The target is a TIGR03618 family F420-dependent PPOX class oxidoreductase from an unclassified Streptomyces.

Target sequence: MSRRATPGLSAVARSFLTGPRTATLATLRPDDTPHVTPVRFAFDAATGLVRVTTQAGARKARNVAAGGPAARIALCQADGIRWVTLEGRATVTHDPAHLAEAVRRYTERYRTPPHDPPDLVVIEIAVDRALSLNL

Starting minibinder sequence: QSVFDEIEKILNGLEDQMSEEKREMLMMLLRANEKKMSERAMREIKEILKSVKSGSAKAQIVIFDILIRLEESGTISEDELEELAAQFFSFF

Predicted complex (target, then binder):
């Protein structure tokens, strides 16, 4: 295991994150304006990684790539007044081993594989801060 | 197409679960993209809408799931996803 479990997440919050709900992903454009879209994702509590599959040309992927190693992004899963936000630094990769892991975890969470376009990449968020409410 | 006809039937039957504005907007979106939708995407959307009809899923939650699946399948662009999600949020 390459990293510790994400601090600050209760057992209830971790359970909330295991269901097949969608979330909202926030990234920063090169001009520092926010870009916010719904995404499917998978969270690995043991390593603290969030994985989002997307196309390499997608705005969210390009925002992460352009932000460099210091850029922070956030993902929020909400159901009414209950929510968890996961924050951290992110990378984008097309490495086959990373893609295979992302596809496997997506499929486990949503019970169907993601669509597999030729430019599939994975955004990996190393979660270092979590916020939650009513969980 | 037979799967698409089923989608329309289910969506028209969600009067108690989904507001008229959301149903009309979703119907217009799906009709506009009918020829671009893969058969896999149509079957997935059908199952999502059936889950709203049966009460096992809330209409507000599944709209974003439908939009994500349309974007993932290439039916709509990411820019369209962003804009449509904002439009559906205005009805919450």
């Amino acid at each position: 295991m390459s990293r510790r479990a994400t601090p600050g997440l209760s057992a209830v919050a971790r359970s909330f994150l295991t269901g097949p709900r969608t979330a909202t992903l926030a990234t920063l454009r090169p001009d520092d304006t926010p870009h916010v879209t719904p995404v499917r994702f998978a969270f690995d509590a043991a390593t603290g990684l969030v994985r989002v599959t997307t196309q390499a040309g997608a705005r969210k992927a390009r925002n992460v790539a352009a932000g460099g190693p210091a850029a922070r992004i956030a993902l929020c899963q909400a159901d009414g007044i209950r929510w968890v936000t996961l924050e951290g630094r992110a990378t984008v990769t097309h490495d086959p081993a990373h893609l295979a892991e992302a596809v496997r975890r997506y499929t486990e969470r949503y019970r169907t594989p993601p669509h597999d376009p030729p430019d599939l990449v994975v955004i990996e968020i190393a979660v270092d801060r979590a916020l939650s409410l009513n969980l | 197409q037979s799967v698409f006809d089923e989608i329309e039937k289910i969506l028209n039957g969600l009067e108690d679960q989904m507001s008229e504005e959301k149903r009309e907007m979703l119907m217009m979106l799906l009709r506009a993209n009918e020829k671009k939708m893969s058969e896999r995407a149509m079957r997935e959307i059908k199952e999502i809408l059936k889950s709203v009809k049966s009460g096992s899923a809330k209409a507000q939650i599944v709209i974003f799931d439908i939009l994500i699946r349309l974007e993932e399948s290439g039916t709509i662009s990411e820019d369209e996803l962003e804009e449509l999600a904002a439009q559906f949020f205005s009805f919450f």

All structures and effects on binding described here are computed predictions, not measurements.

## Step 1: Position 64

With F64M, predicted affinity declines from that of the template, meaning the best design so far, here the starting binder. F64, in binder helix 4, rests against target P38, whereas the methionine variant cannot be placed reliably on the target. A flat ring may cover the proline better than a flexible chain does.

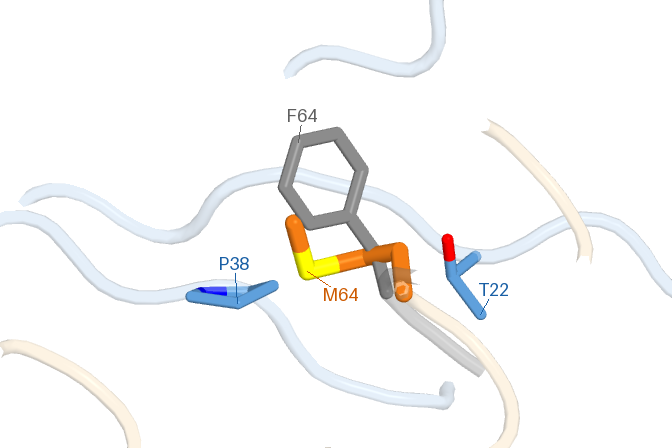
F64M is shown near target T22 and P38, with the old side chain gray, the new one orange and target residues blue. Here and below, any dashes link polar atoms that lie close in one sampled model; the text goes by what most predictions agree on, which may be fewer bonds.

## Step 2: Position 69

Carrying R69H, the binder is predicted to bind less well than the template. R69, in helix 4, hydrogen-bonds to target Y106 and lies against target R40 despite their shared charge. Histidine leaves the binding mode uncertain, perhaps because it lacks arginine's reach.

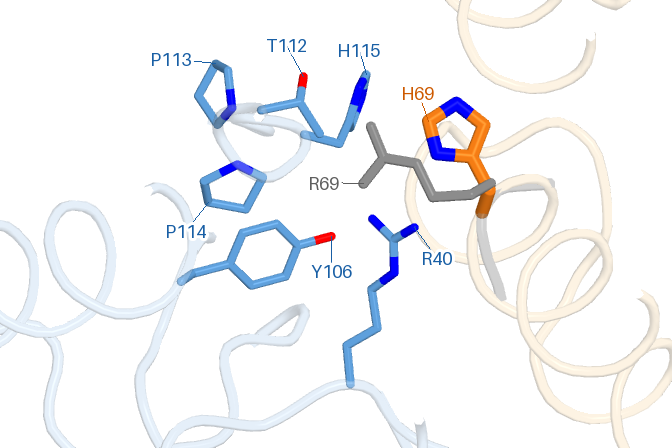
R69H is shown with target R40, Y106 and P113.

## Step 3: Position 68

The I68E variant's modelled binding underperforms the template's, and no dependable complex emerges. I68, in helix 4, nestles among target T22, P38, V39 and R40. Burying a carboxylate on this largely nonpolar patch probably costs more than the nearby arginine can repay.

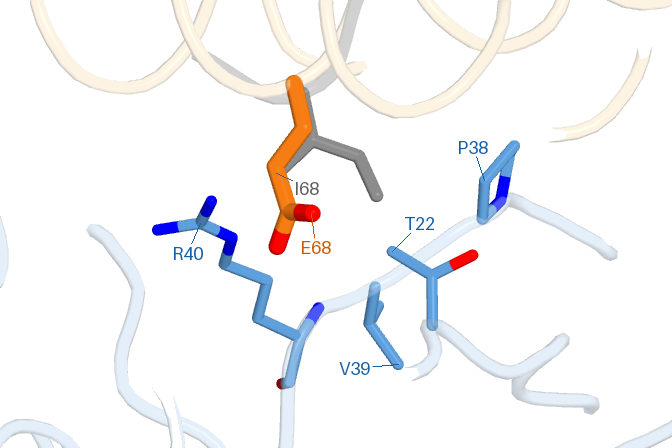
I68E, overlaid on the earlier design's pose, is shown with target T22, P38, V39 and R40.

## Step 4: Position 72

For E72Y, the prediction is a drop in affinity from the template. E72, in helix 4, hydrogen-bonds to target Y106 and sits against both that ring and target H115. The variant has no well-defined placement, suggesting that a bulky, neutral tyrosine cannot fill the carboxylate's role.

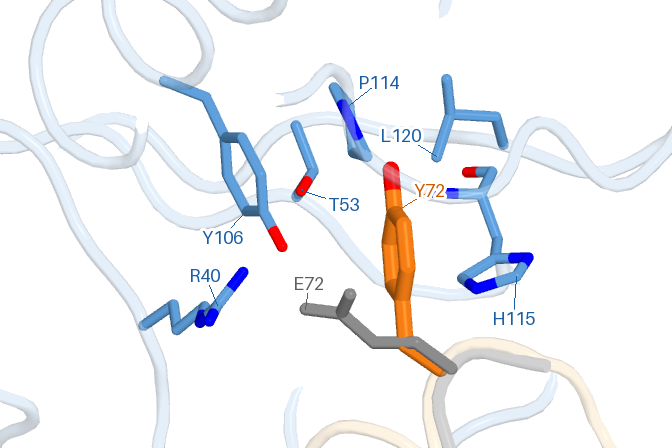
E72Y, overlaid on the earlier design's pose, is shown with target R40, Y106 and H115.

## Step 5: Position 82

With E82Y, the binder's expected binding is impaired relative to the template. E82, in helix 5, forms a salt bridge with target R29, hydrogen-bonds to target H35 and touches target T37. Tyrosine cannot supply the charge pair, which may explain why this variant's docking is unsettled.

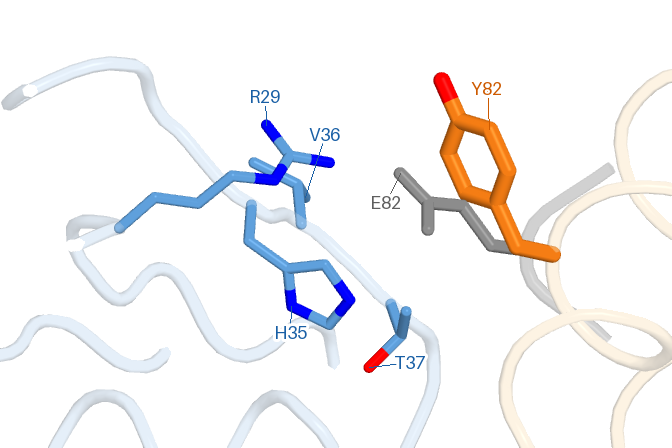
E82Y is shown with target R29, H35 and T37.

## Step 6: Position 40

The R40D variant falls behind the template in predicted binding. The binder's R40, in helix 3, donates a hydrogen bond to the backbone of target P113 and leans on target H115. Aspartate is short and cannot donate that bond, a plausible reason why no reliable arrangement is found.

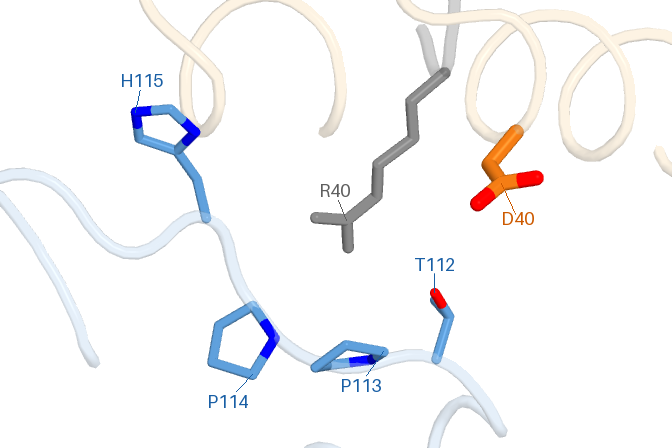
Binder change R40D is shown with the target loop from T112 to H115.

## Step 7: Position 89

F89M brings a large gain in predicted affinity over the template. Neither phenylalanine nor methionine at this helix 5 position touches the target consistently, so direct contacts do not explain the result. Methionine might let the binder's own helices settle more favorably. F89M joins the template.

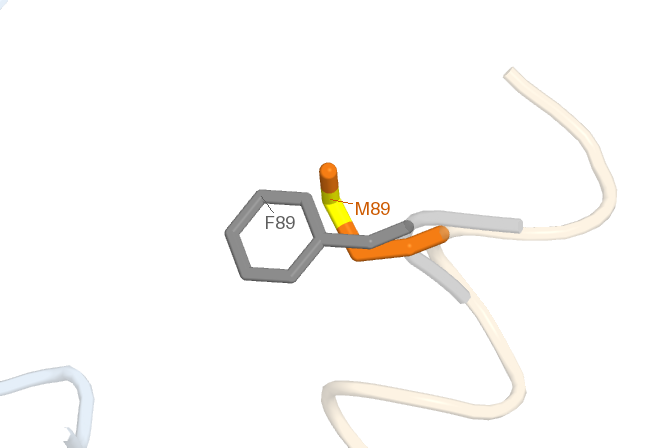
F89M is shown with no target residue close enough to draw.

## Step 8: Position 69

Carrying R69N, the binder is far weaker than the template in the prediction. In this template, R69 keeps its contacts with target R40 and Y106 and also hydrogen-bonds to the target P113 backbone. Asparagine only grazes target H115. Binder E44 gains a hydrogen bond to target T112, while binder D65 loses touch with target T22. As with histidine, the shorter side chain seems unable to span the site.

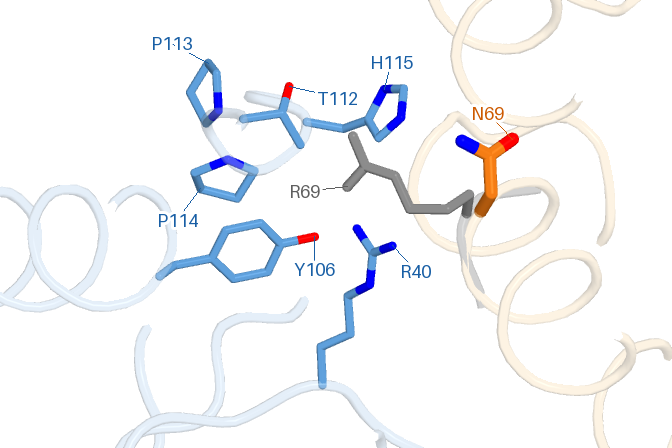
R69N is shown with target R40, Y106, P113 and H115.

## Step 9: Position 71

The E71L variant's computed binding falls far short of the template's, with no trustworthy placement. E71, in helix 4, only brushes target Q55 and K60, too little contact to explain such a loss. Leucine may be poorly suited to these polar, positively charged surroundings.

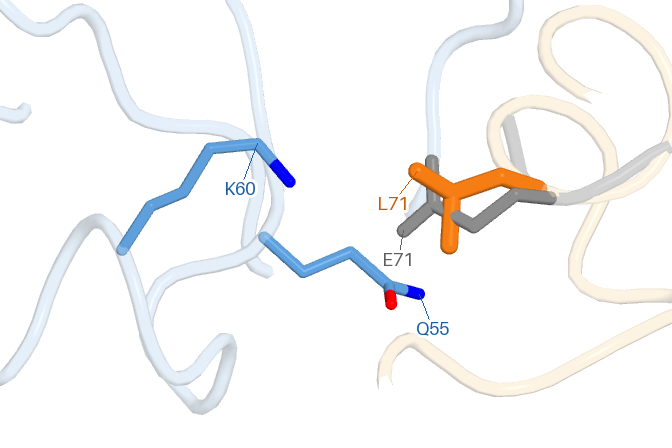
E71L, overlaid on the earlier design's pose, is shown with target Q55 and K60.

## Step 10: Position 73

Under S73D, predicted affinity declines from the template. S73, in helix 4, sits against target H115, while aspartate hardly reaches it. Binder R40 and E44 also lose their contacts with H115, and binder D65 leaves target T22. Replacing serine appears to unsettle the whole group around the histidine.

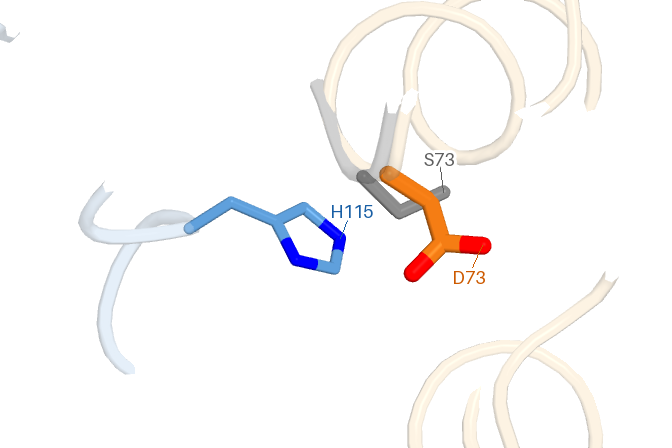
S73D is shown with target H115.

## Step 11: Position 72

With E72D, the binder is expected to bind much less well than the template, and its position on the target becomes uncertain. Aspartate keeps the charge but is one methylene shorter, probably too short for glutamate's contacts with target Y106 and H115. Together with the tyrosine result, this suggests that the site needs an acid of just the right length.

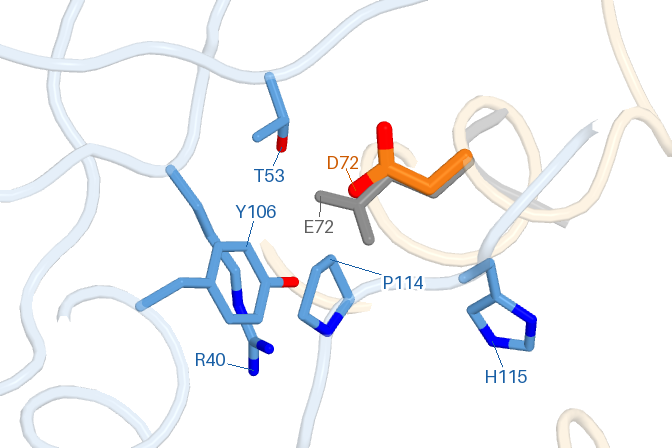
E72D, overlaid on the earlier design's pose, is shown with target R40, Y106 and H115.

## Step 12: Position 65

The D65N variant underperforms the template in modelled binding. D65, in helix 4, touches target T22 and forms a salt bridge with target R40, whereas asparagine retains only a hydrogen bond to that arginine. Binder E44 also loses its bond to target H115, and binder F64 its contact with target P38. The negative charge likely matters, especially with binder R69 so near the same arginine.

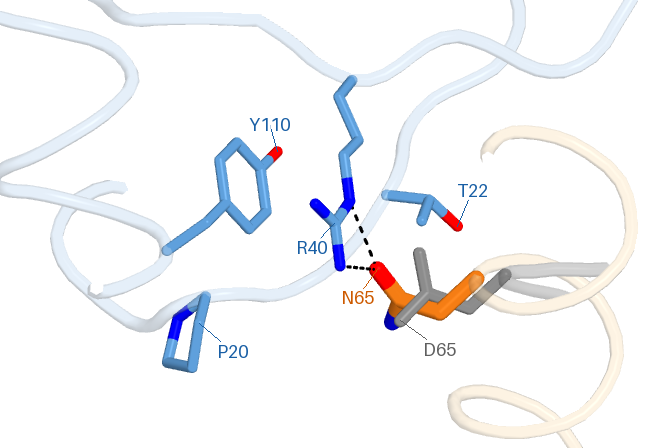
D65N is shown with target T22 and R40.

## Step 13: Position 57

For A57F, predicted affinity improves on the template. A57, in the loop before helix 4, has no lasting contact with the target, but phenylalanine lies against target P20 and R21. Binder I61 also gains contacts with target R21 and D79. The ring probably extends the interface by covering the proline and the nonpolar stem of the arginine. A57F is carried forward alongside F89M.

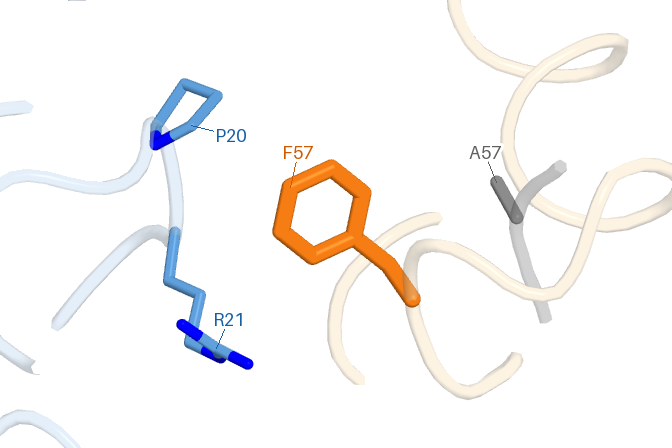
A57F is shown with target P20 and R21.

## Step 14: Position 51

Carrying S51R, the binder is predicted to bind better than the template. S51, in helix 3, makes no persistent target contact, and the new arginine merely comes near target R40, a like charge. That would ordinarily be unfavorable, so the contacts leave the gain unexplained. S51R enters the template with F89M and A57F.

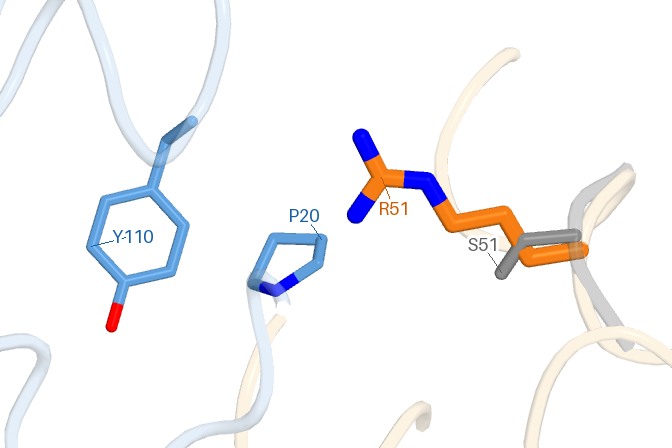
S51R is shown with target P20 and Y110.

## Step 15: Position 82

The E82D variant trails the template by a wide margin in computed binding. Aspartate hydrogen-bonds to target H35 and T37 but gives up glutamate's salt bridge with target R29. Binder I61 also parts from target R21, binder E72 loses a bond to the target H115 backbone, and binder K58 moves away from the like-charged target R82. Given the tyrosine result too, pairing with R29 seems to need both charge and length.

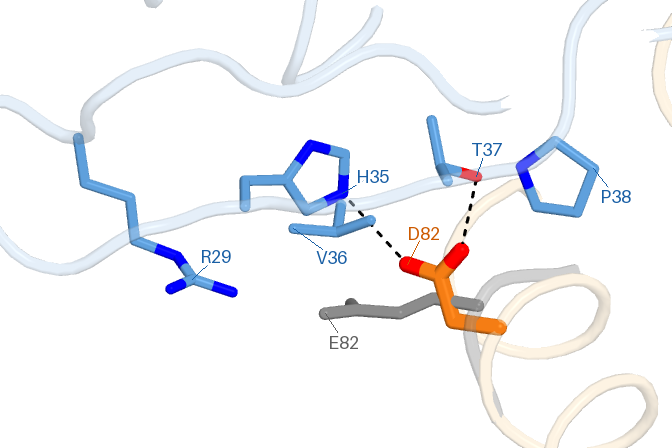
E82D is shown with target R29, H35 and T37.

## Step 16: Position 47

With E47D, predicted affinity shows no real departure from the template. Neither acid at this helix 3 position engages the target steadily, so the shortening presumably has little to disturb. The template keeps E47.

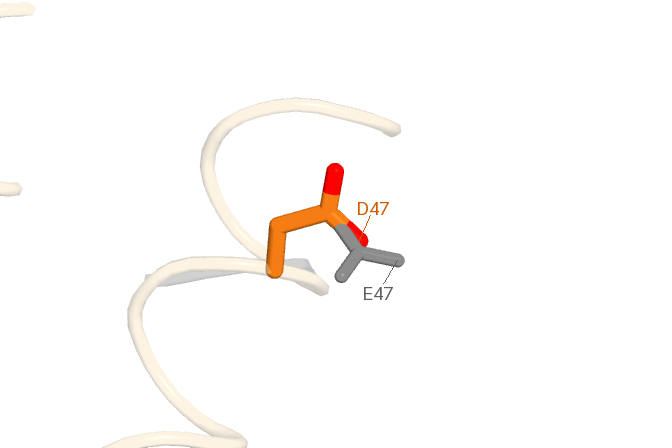
E47D is shown with no target residue near enough to draw.

## Step 17: Position 40

Carrying R40L, the binder is strongly impaired in predicted binding relative to the template. Leucine keeps neither arginine's bond to the target P113 backbone nor its contact with target H115. Binder E44 and E72 lose hydrogen bonds to H115, and binder E82 trades its salt bridge with target R29 for a bond to target H35. Like aspartate, leucine lacks the long hydrogen-bond donor this loop appears to favor.

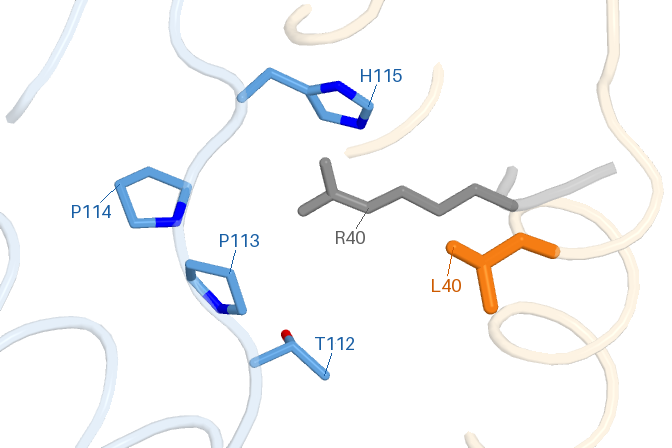
Binder change R40L is shown with the target loop from T112 to H115.

## Step 18: Position 73

The S73G variant's modelled binding is far below the template's. Glycine keeps only a faint contact with target H115, binder R40 loses hold of target P113 and H115, and binder E44 loses its bond to H115. Glycine can also loosen a helix. Since aspartate disrupts the same group, serine's small, neutral side chain seems well matched to this spot.

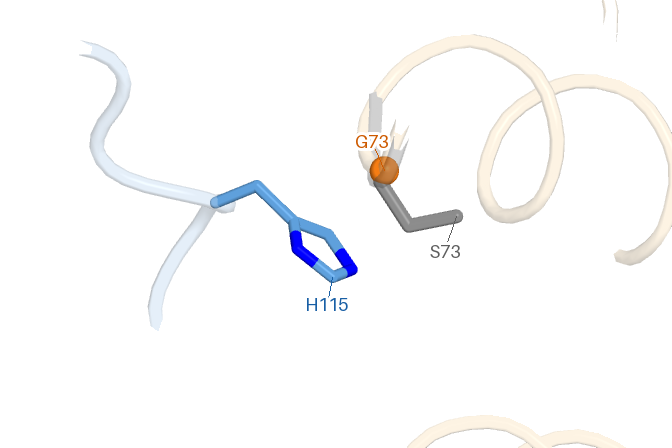
S73G is shown with target H115.

## What the target favors

The best design carries S51R+A57F+F89M. It is predicted to bind far better than the starting binder, with a confidently modelled interface.

Final sequence: QSVFDEIEKILNGLEDQMSEEKREMLMMLLRANEKKMSERAMREIKEILKRVKSGSFKAQIVIFDILIRLEESGTISEDELEELAAQFMSFF

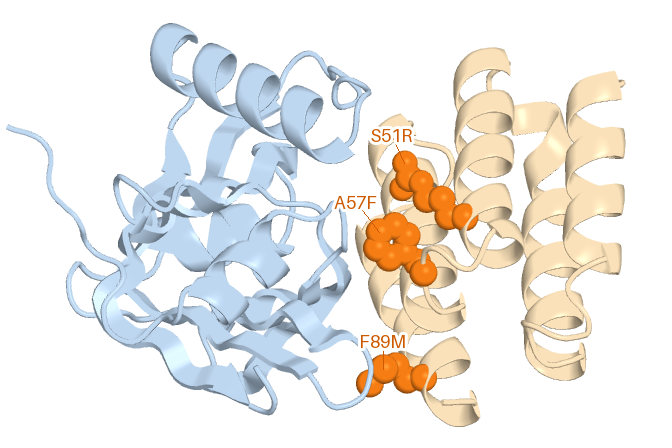
The final complex is shown with the target pale blue, the binder pale orange and the side chains that differ from the start as orange spheres.

The predictions favor a nonpolar center over target P38, formed by binder F64 and I68 with the untested L81 and A85 alongside. An aromatic ring at binder position 57 extends this surface to target P20 and R21.

Around that center, they favor polar side chains of specific charge and length. Binder D65 pairs with target R40, and binder E82 with target R29, while the untested binder E78 pairs with target K60. Target Y106 and the loop from P113 to H115 are best served by long arginines at binder positions 40 and 69, glutamate at 72 and serine at 73, supported by E44. Binder E71, M89 and R51 are also preferred, although their contacts do not show why.

The changes to avoid, by these predictions, are putting a charge at binder position 68, removing the ring at 64, neutralizing the acids at 65, 71, 72 or 82, and swapping serine 73 for aspartate or glycine. Shortening the long polar side chains at 40, 69, 72 and 82 is also disfavored: even glutamate to aspartate, harmless at position 47, carries a large predicted cost where the side chain has a partner to reach.